The target is a GTP-binding protein from Pseudomonadota: MPLEHHPLNREFPEFKDTMRSLLQSDAHFARLAGEYQTLDSRIYEVEDGNQALDDSVLHGLKVQRVALKDEIARILKGAKG

The starting binder is an antibody Fv: VH: QVQLQESGPGLVKPSETLSLTCTVSGFPVSHQQPHWVRQAPGKGLEWLGVIALGELELYNTPFTSRLTISVDTSKNQFSLKLSSVTAADTAVYYCARTFFNLFMHWGQGTLVTVSS VL: EIVLTQSPDFQSVTPKEKVTITCRASQSIDDPLHWYQQKPDQSPKLLIKHASTLESGIPSRFSGSGSGTDFTLTINSLEAEDAATYYCQQSWPYPWTFGQGTKLEIK

The two are predicted to dock like this:
Amino acid sequence: MPLEHHPLNREFPEFKDTMRSLLQSDAHFARLAGEYQTLDSRIYEVEDGNQALDDSVLHGLKVQRVALKDEIARILKGAKG
Amino acid sequence: QVQLQESGPGLVKPSETLSLTCTVSGFPVSHQQPHWVRQAPGKGLEWLGVIALGELELYNTPFTSRLTISVDTSKNQFSLKLSSVTAADTAVYYCARTFFNLFMHWGQGTLVTVSS
Amino acid sequence: EIVLTQSPDFQSVTPKEKVTITCRASQSIDDPLHWYQQKPDQSPKLLIKHASTLESGIPSRFSGSGSGTDFTLTINSLEAEDAATYYCQQSWPYPWTFGQGTKLEIK
Repeated sequence: MPLEHHPLNREFPEFKDTMRSLLQSDAHFARLAGEYQTLDSRIYEVEDGNQALDDSVLHGLKVQRVALKDEIARILKGAKG
Repeated sequence: QVQLQESGPGLVKPSETLSLTCTVSGFPVSHQQPHWVRQAPGKGLEWLGVIALGELELYNTPFTSRLTISVDTSKNQFSLKLSSVTAADTAVYYCARTFFNLFMHWGQGTLVTVSS
Repeated sequence: EIVLTQSPDFQSVTPKEKVTITCRASQSIDDPLHWYQQKPDQSPKLLIKHASTLESGIPSRFSGSGSGTDFTLTINSLEAEDAATYYCQQSWPYPWTFGQGTKLEIK
């Protein structure tokens, strides 16, 4: 059972200033980042044993987290140039 | 159940630093975006700041030079420090936690009076 | 910064009547507007999320509507326990802001 968070600051360490700026200026980014954080926390709680969830549902959440991360990555790379 | 409780001195002298701790139970503080909100006596709610997305400090504009929010995962706590206080900083201070950007859990609030 | 302006600031109301509170944003809000209730000496309590969605456990006499810049909280048959101060709050962009509050009292 993995016990790691995948917070955006660890996933995109070189984009800290970009993320801070976009959280204040871009509604689409702010929504996606919030969804990612909530999803990551939910996955962590299930894998840490604090919440029960069916394995196929958990897999679906992990796929969604990857999809959110990929879209966030595209936004971050575009904003940085 | 997630519970938040503010603690710290209720009286702070002008020009000193206001320091508060929020103790979290029922959920790891590392899985939250910790917020501080305050309310001056007889006034409305004022958002102070958050630690977003793991480590990104975002503070309300009037407080950017005076406010520090930090997290101590080993104690399951987060804290507020507000430097150079004046009487205008007298307020009830709430710690709060969001879930999907909604304030779902609040502490009970603690009154801090800034007075000589 | 987005300024949220509530109306009225204060209203004395009769039980069982309909109460309407408005919140106007200084700019169009793409992200959600939420409503909180605060009773004296208590922390705020979430009532309505995302303009119109009733939070679990909140009585159905509360409802919300609106989009863009104009939002409304409605209490459709006021009960004595609804005497409180009500705040709208926006959760994007940063900094997050609250309306100035609307205090409801029972006549």

The site is mostly helical, running from Leu8 to Glu45 of the target, with His5 and Asp26 in loops. Numbering is sequential along each chain. Binder residues are marked heavy or light, and unmarked ones belong to the target. Every structure and effect on binding here is a computer's prediction, with nothing measured.

Q: Heavy Gln32, in CDR-H1, only grazes the target's Gln37. Is tyrosine in its place predicted to weaken or strengthen binding?

A: Strengthen, and this variant becomes the incumbent. The tyrosine lies against Ser41 and Glu45 and hydrogen bonds to the latter, while light Pro93 picks up Gln24. The ring probably fills space that glutamine leaves unused, bringing a hydroxyl within reach of the carboxylate.

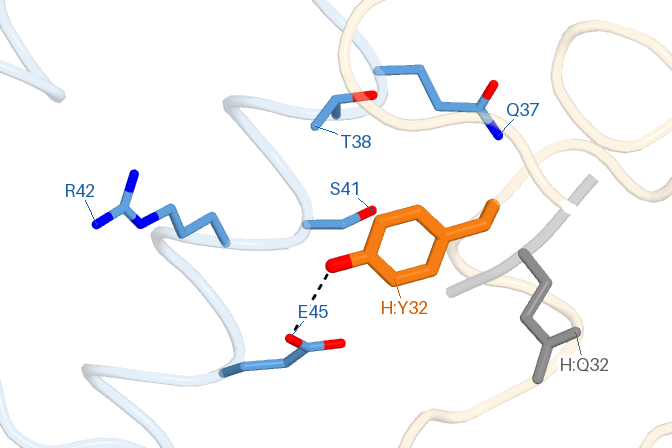
Tyrosine (orange) in place of heavy Gln32 (gray), with target Gln37, Ser41 and Glu45 in blue. Here and below, any dashes link polar atoms that lie close in one sampled model; the text follows the consensus of the predictions, so the two can differ.

Q: Next door, heavy His31 touches His5, Ser41 and Tyr44, and its backbone hydrogen bonds to Ser41. Would you expect tyrosine in its place to make a better or a worse binder?

A: A worse binder, by prediction. Tyrosine keeps His5, Tyr44 and the backbone bond but no longer fits against Ser41, and light Pro93 leaves Gln24. The smaller histidine ring may simply sit better here.

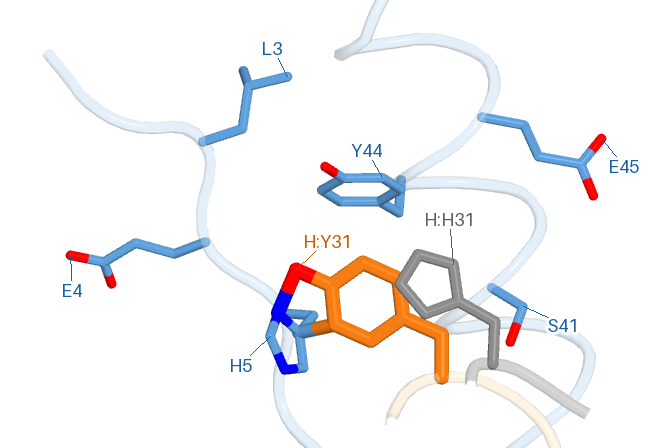
Tyrosine in place of heavy His31, near target His5, Ser41 and Tyr44.

Q: Heavy Leu58, in CDR-H2, rests on Leu23 and Gln24. Does the antibody bind better with serine in its place?

A: No, it is predicted to bind far worse. The complex cannot be modelled reliably, so there are no new contacts to read. A small polar side chain presumably cannot cover the hydrophobic Leu23 as leucine does.

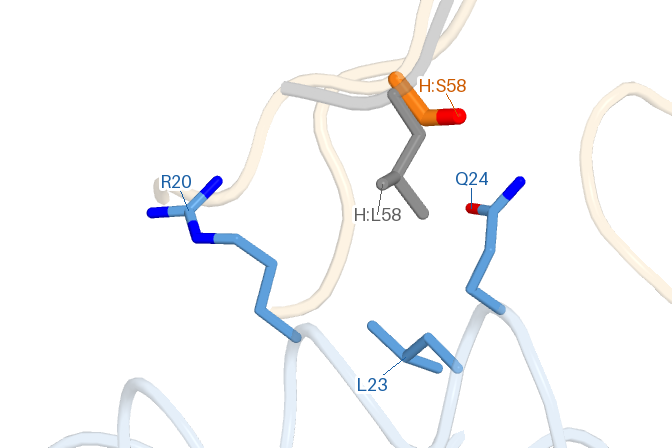
Serine in place of heavy Leu58, near target Arg20, Leu23 and Gln24.

Q: Heavy Leu53 in CDR-H2 nestles among Leu8, Leu23 and Ala33, heavy Phe99 in CDR-H3 touches Thr38, and light Asp31 in CDR-L1 forms a salt bridge with Arg31. Does isoleucine in place of both heavy residues, with serine in place of light Asp31, weaken or strengthen binding?

A: It greatly weakens predicted binding, and no trustworthy arrangement of the complex emerges. Altered hydrophobic shapes or the missing charge could be responsible, but the three mutations cannot be judged separately.

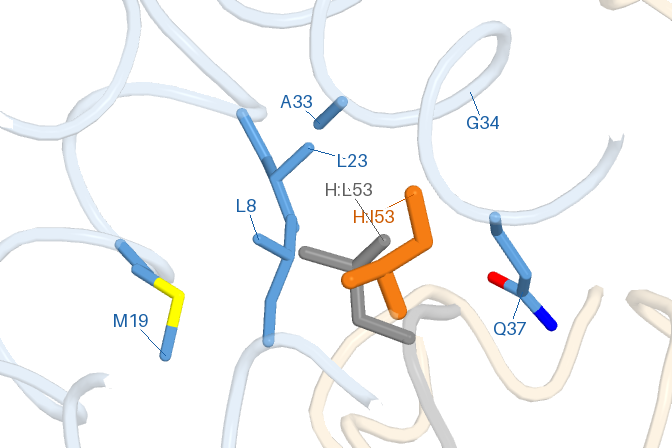
Isoleucine in place of heavy Leu53, near target Leu8, Leu23 and Ala33.

Q: Heavy Gln33, in CDR-H1, lies against Gln37 and hydrogen bonds to it. Would you say asparagine in its place makes a better or a worse binder?

A: Neither; predicted binding stays comparable, and the incumbent stands. The shorter amide keeps the hydrogen bond but loses the packing, and light Pro93 parts from Gln24. Neither lost contact seems to matter much.

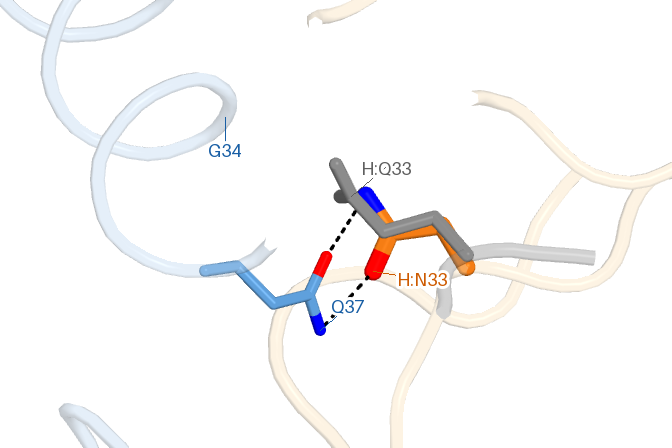
Asparagine in place of heavy Gln33, near target Gly34 and Gln37.

Q: Heavy Phe100, in CDR-H3, covers Glu35, Thr38 and Leu39, with a backbone hydrogen bond to Thr38. Is binding better with methionine in its place?

A: No, it is computed to be worse. Methionine reaches Glu35 and Thr38 but loses Leu39 and the backbone bond. Light Trp92 gains a hydrogen bond to the Leu23 backbone, while light Pro93 loses Gln24. A flexible chain probably covers this helix less well than a broad ring.

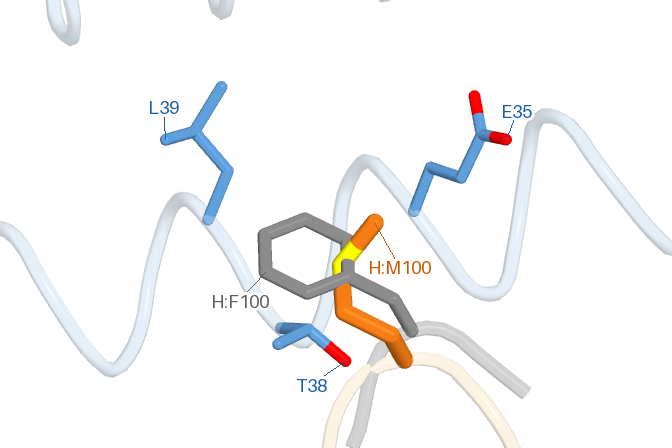
Methionine in place of heavy Phe100, near target Glu35, Thr38 and Leu39.

Q: Return to heavy Leu53, among Leu8, Leu23 and Ala33. Does tyrosine in its place weaken or strengthen binding?

A: It weakens modelled binding. Yet tyrosine keeps those partners, adds Gly34 and Gln37, and forms hydrogen bonds with the backbones of Asn9 and Gly34. Elsewhere, heavy His31 gains a hydrogen bond to His5 and heavy Glu55 loses touch with Asn9. The contacts do not explain the decline, though a bulky, partly polar ring may be costly in this hydrophobic patch.

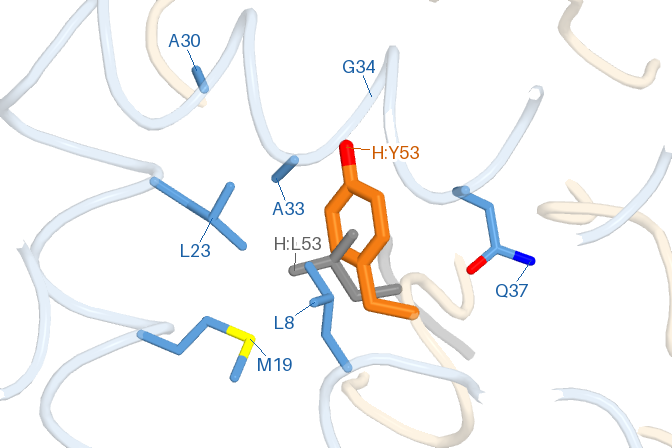
Tyrosine in place of heavy Leu53, near target Leu8, Leu23, Ala33, Gly34 and Gln37.

Q: Heavy Asn101, in CDR-H3, sits against Gly34 and hydrogen bonds to the backbone of Arg31. Does the antibody bind better with aspartate in its place?

A: No, the prediction is worse. Aspartate makes no lasting contact, heavy Phe100 shifts from Thr38 toward Arg31 and Gly34, and light Pro93 loses Gln24. Asparagine likely donates a hydrogen bond to a backbone carbonyl, which aspartate cannot do, and that bond may position the loop.

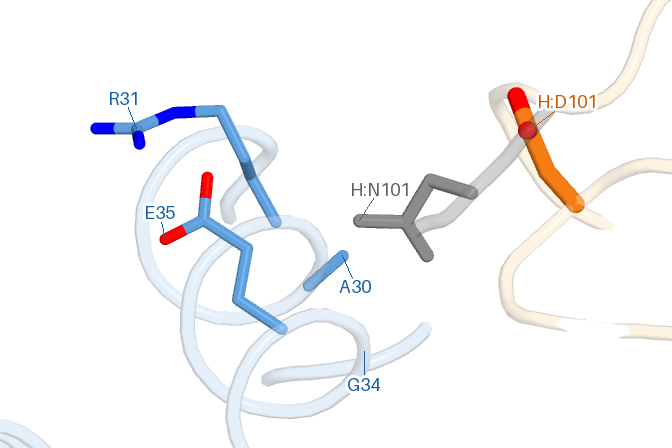
Aspartate in place of heavy Asn101, near target Arg31, Gly34 and Glu35.

Q: Consider heavy Phe100 again, spread over Glu35, Thr38 and Leu39. Can you judge whether glutamine in its place makes a better or a worse binder?

A: A worse binder, as modelled. Glutamine touches only Thr38, and light Pro93 again leaves Gln24. Both flexible replacements, one polar and one not, miss Leu39, which suggests that the ring's shape matters.

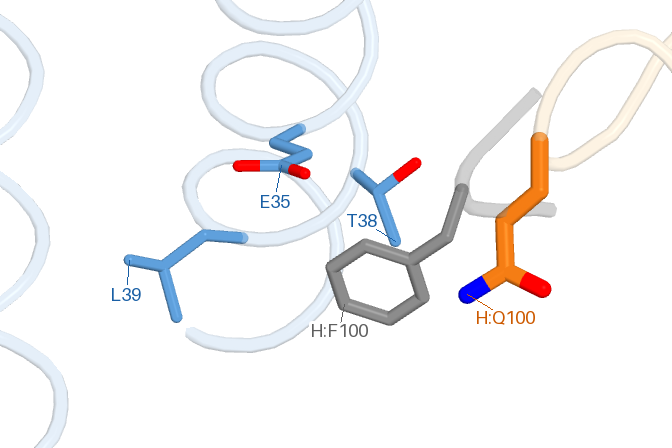
Glutamine in place of heavy Phe100, near target Glu35, Thr38 and Leu39.

Q: Heavy Gln33 still has its packing and hydrogen bond with Gln37. Is binding better with methionine in its place?

A: Yes, predicted binding is better, and methionine joins heavy Tyr32 in the incumbent. It only brushes Gly34 and Gln37, so the contacts offer little explanation. Perhaps a nonpolar side chain is cheaper to shield from water here than either amide.

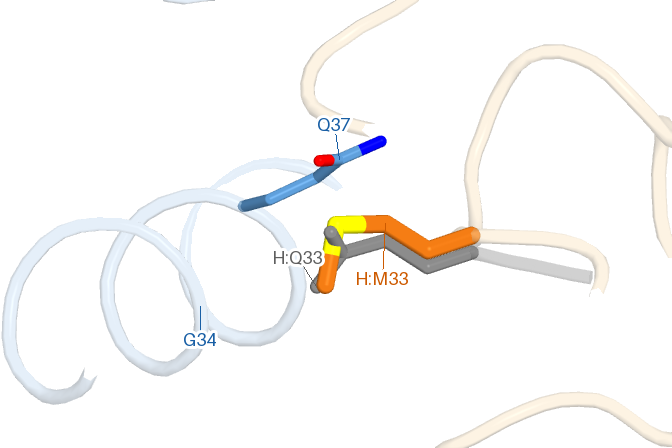
Methionine in place of heavy Gln33, near target Gly34 and Gln37.

Q: Heavy Tyr32 now lies across Thr38, Ser41 and Glu45, still hydrogen bonded to Glu45. Does lysine in its place weaken or strengthen binding?

A: It weakens predicted binding sharply. Lysine makes a salt bridge with Glu45 and a hydrogen bond to Ser41, and some contacts appear elsewhere. But the ring's packing is gone, heavy His31 and heavy Asn101 lose their bonds to Ser41 and Arg31, and heavy Phe100 loses Leu39. A charge pair apparently cannot replace a ring seated on this helix.

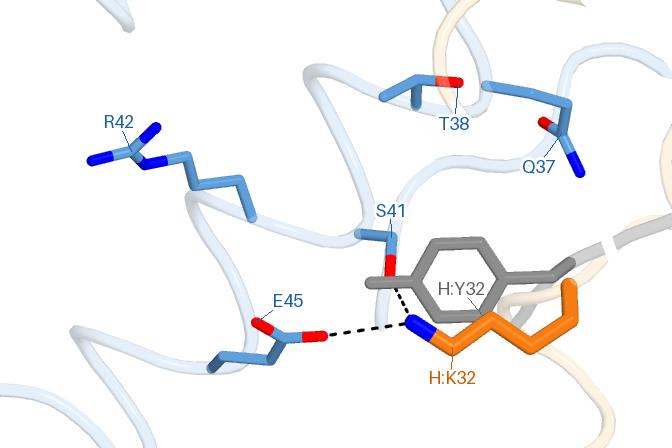
Lysine in place of heavy Tyr32, near target Thr38, Ser41 and Glu45.

Q: Heavy Leu56, in CDR-H2, touches Lys16, Met19 and Arg20, while heavy Tyr32 and heavy Phe100 cover the helix between Glu35 and Glu45. Would glycine in place of heavy Tyr32 and heavy Leu56, with tyrosine in place of heavy Phe100, make a better or a worse binder?

A: A far worse binder by prediction, and one that docks differently. Heavy Gly32 has no stable partner, heavy Gly56 skims His59 and Val63, and heavy Tyr100 meets Asp70 and Ala73 and hydrogen bonds to Lys77. Stripping two side chains plausibly undoes the original fit, though no single mutation can be blamed.

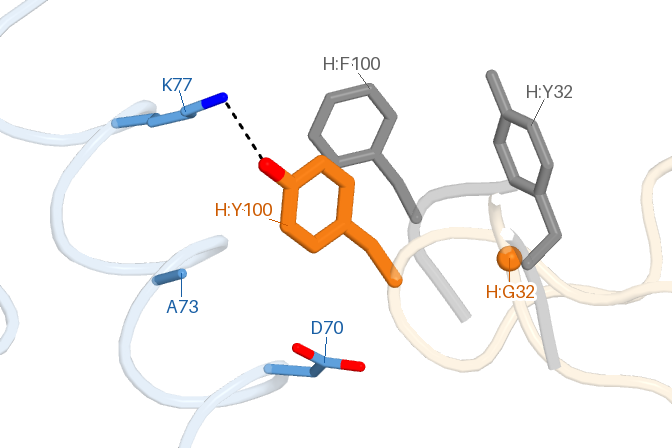
Tyrosine in place of heavy Phe100 and glycine in place of heavy Tyr32, with the old binder laid onto the new pose near target Asp70, Ala73 and Lys77.

Q: In CDR-H2, heavy Glu55 touches Asn9 and Lys16, and heavy Leu56 touches Lys16, Met19 and Arg20. Light Pro32, in CDR-L1, has no regular partner. Do aspartate, glutamine and lysine in their respective places weaken or strengthen binding?

A: They strengthen predicted binding, and all three enter the incumbent. Heavy Asp55 hydrogen bonds to Asn9, as does the backbone of heavy Leu53. Heavy Gln56 bonds to the Lys16 backbone and rests on Arg20 and Leu23. Light Lys32 lies against Arg31 despite their like charges, and light Asp31 loses its salt bridge. The new hydrogen bonds may outweigh that cost, but this variant isolates none of the mutations.

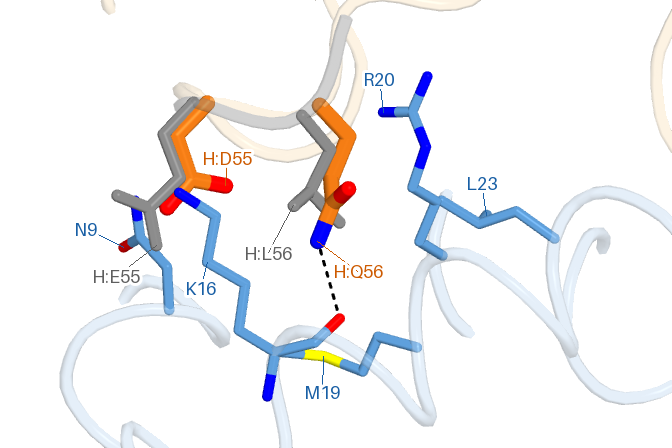
Glutamine in place of heavy Leu56 and aspartate in place of heavy Glu55, near target Asn9, Lys16, Arg20 and Leu23.

Q: Heavy Phe99 touches only Thr38. Would you expect arginine in its place to make a better or a worse binder?

A: A far worse binder, as computed. Arginine still touches Thr38, but heavy Tyr32 loses its packing against Thr38 and Glu45, and heavy Leu53 loses its bond to Asn9 while gaining Met19. The phenylalanine probably supports neighbouring side chains in a way that a flexible, charged residue cannot.

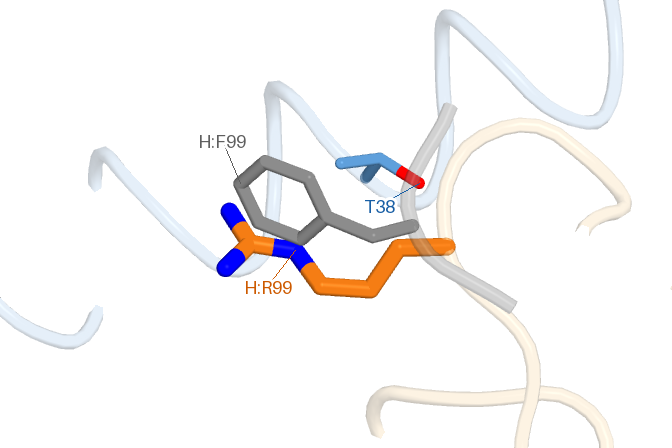
Arginine in place of heavy Phe99, beside target Thr38.

Q: Heavy Gln56 bonds to the Lys16 backbone and touches Arg20 and Leu23. Does the antibody bind better with leucine back in its place?

A: No, predicted binding is about the same, so glutamine stays. Leucine again meets Lys16, Met19 and Arg20, and heavy Leu53 gains Met19. Packing seems to trade evenly for the hydrogen bond, suggesting that the earlier gain owes more to heavy Asp55, light Lys32 or both.

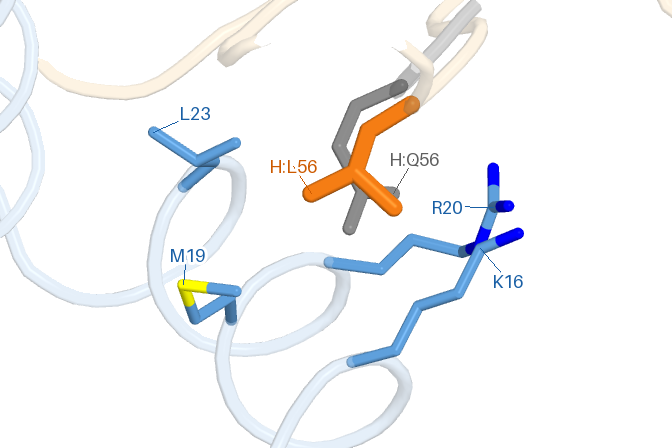
Leucine in place of heavy Gln56, near target Lys16, Met19, Arg20 and Leu23.

The best design overall carries heavy Tyr32, heavy Met33, heavy Asp55, heavy Gln56 and light Lys32. Its interface is confidently modelled, and it is predicted to bind far better than the start.

Its sequence is: VH: QVQLQESGPGLVKPSETLSLTCTVSGFPVSHYMPHWVRQAPGKGLEWLGVIALGDQELYNTPFTSRLTISVDTSKNQFSLKLSSVTAADTAVYYCARTFFNLFMHWGQGTLVTVSS VL: EIVLTQSPDFQSVTPKEKVTITCRASQSIDDKLHWYQQKPDQSPKLLIKHASTLESGIPSRFSGSGSGTDFTLTINSLEAEDAATYYCQQSWPYPWTFGQGTKLEIK

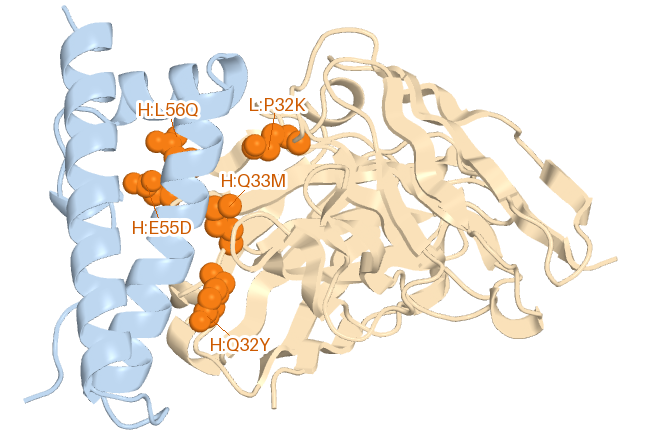
The final complex, with the target pale blue, the binder pale orange and side chains that differ from the start as orange spheres.

So what does this target want? Along its helix from Glu35 to Glu45, the predictions favor aromatic rings: tyrosine at heavy 32, reaching Glu45, and phenylalanines at heavy 99 and 100, around Thr38. Beside them, they prefer histidine to tyrosine at heavy 31, methionine to an amide at heavy 33, and asparagine to aspartate at heavy 101. Around the target's Leu23, they favor leucines at heavy 53 and 58. Heavy 56 accepts glutamine or leucine, while heavy Asp55 and light Lys32 have support only in combination.

The predictions argue against swapping those rings for flexible or charged side chains, putting a bulky ring at heavy 53, or making heavy 58 small and polar. On this surface, an extra hydrogen bond or salt bridge appears to be a poor exchange for a well-fitted shape.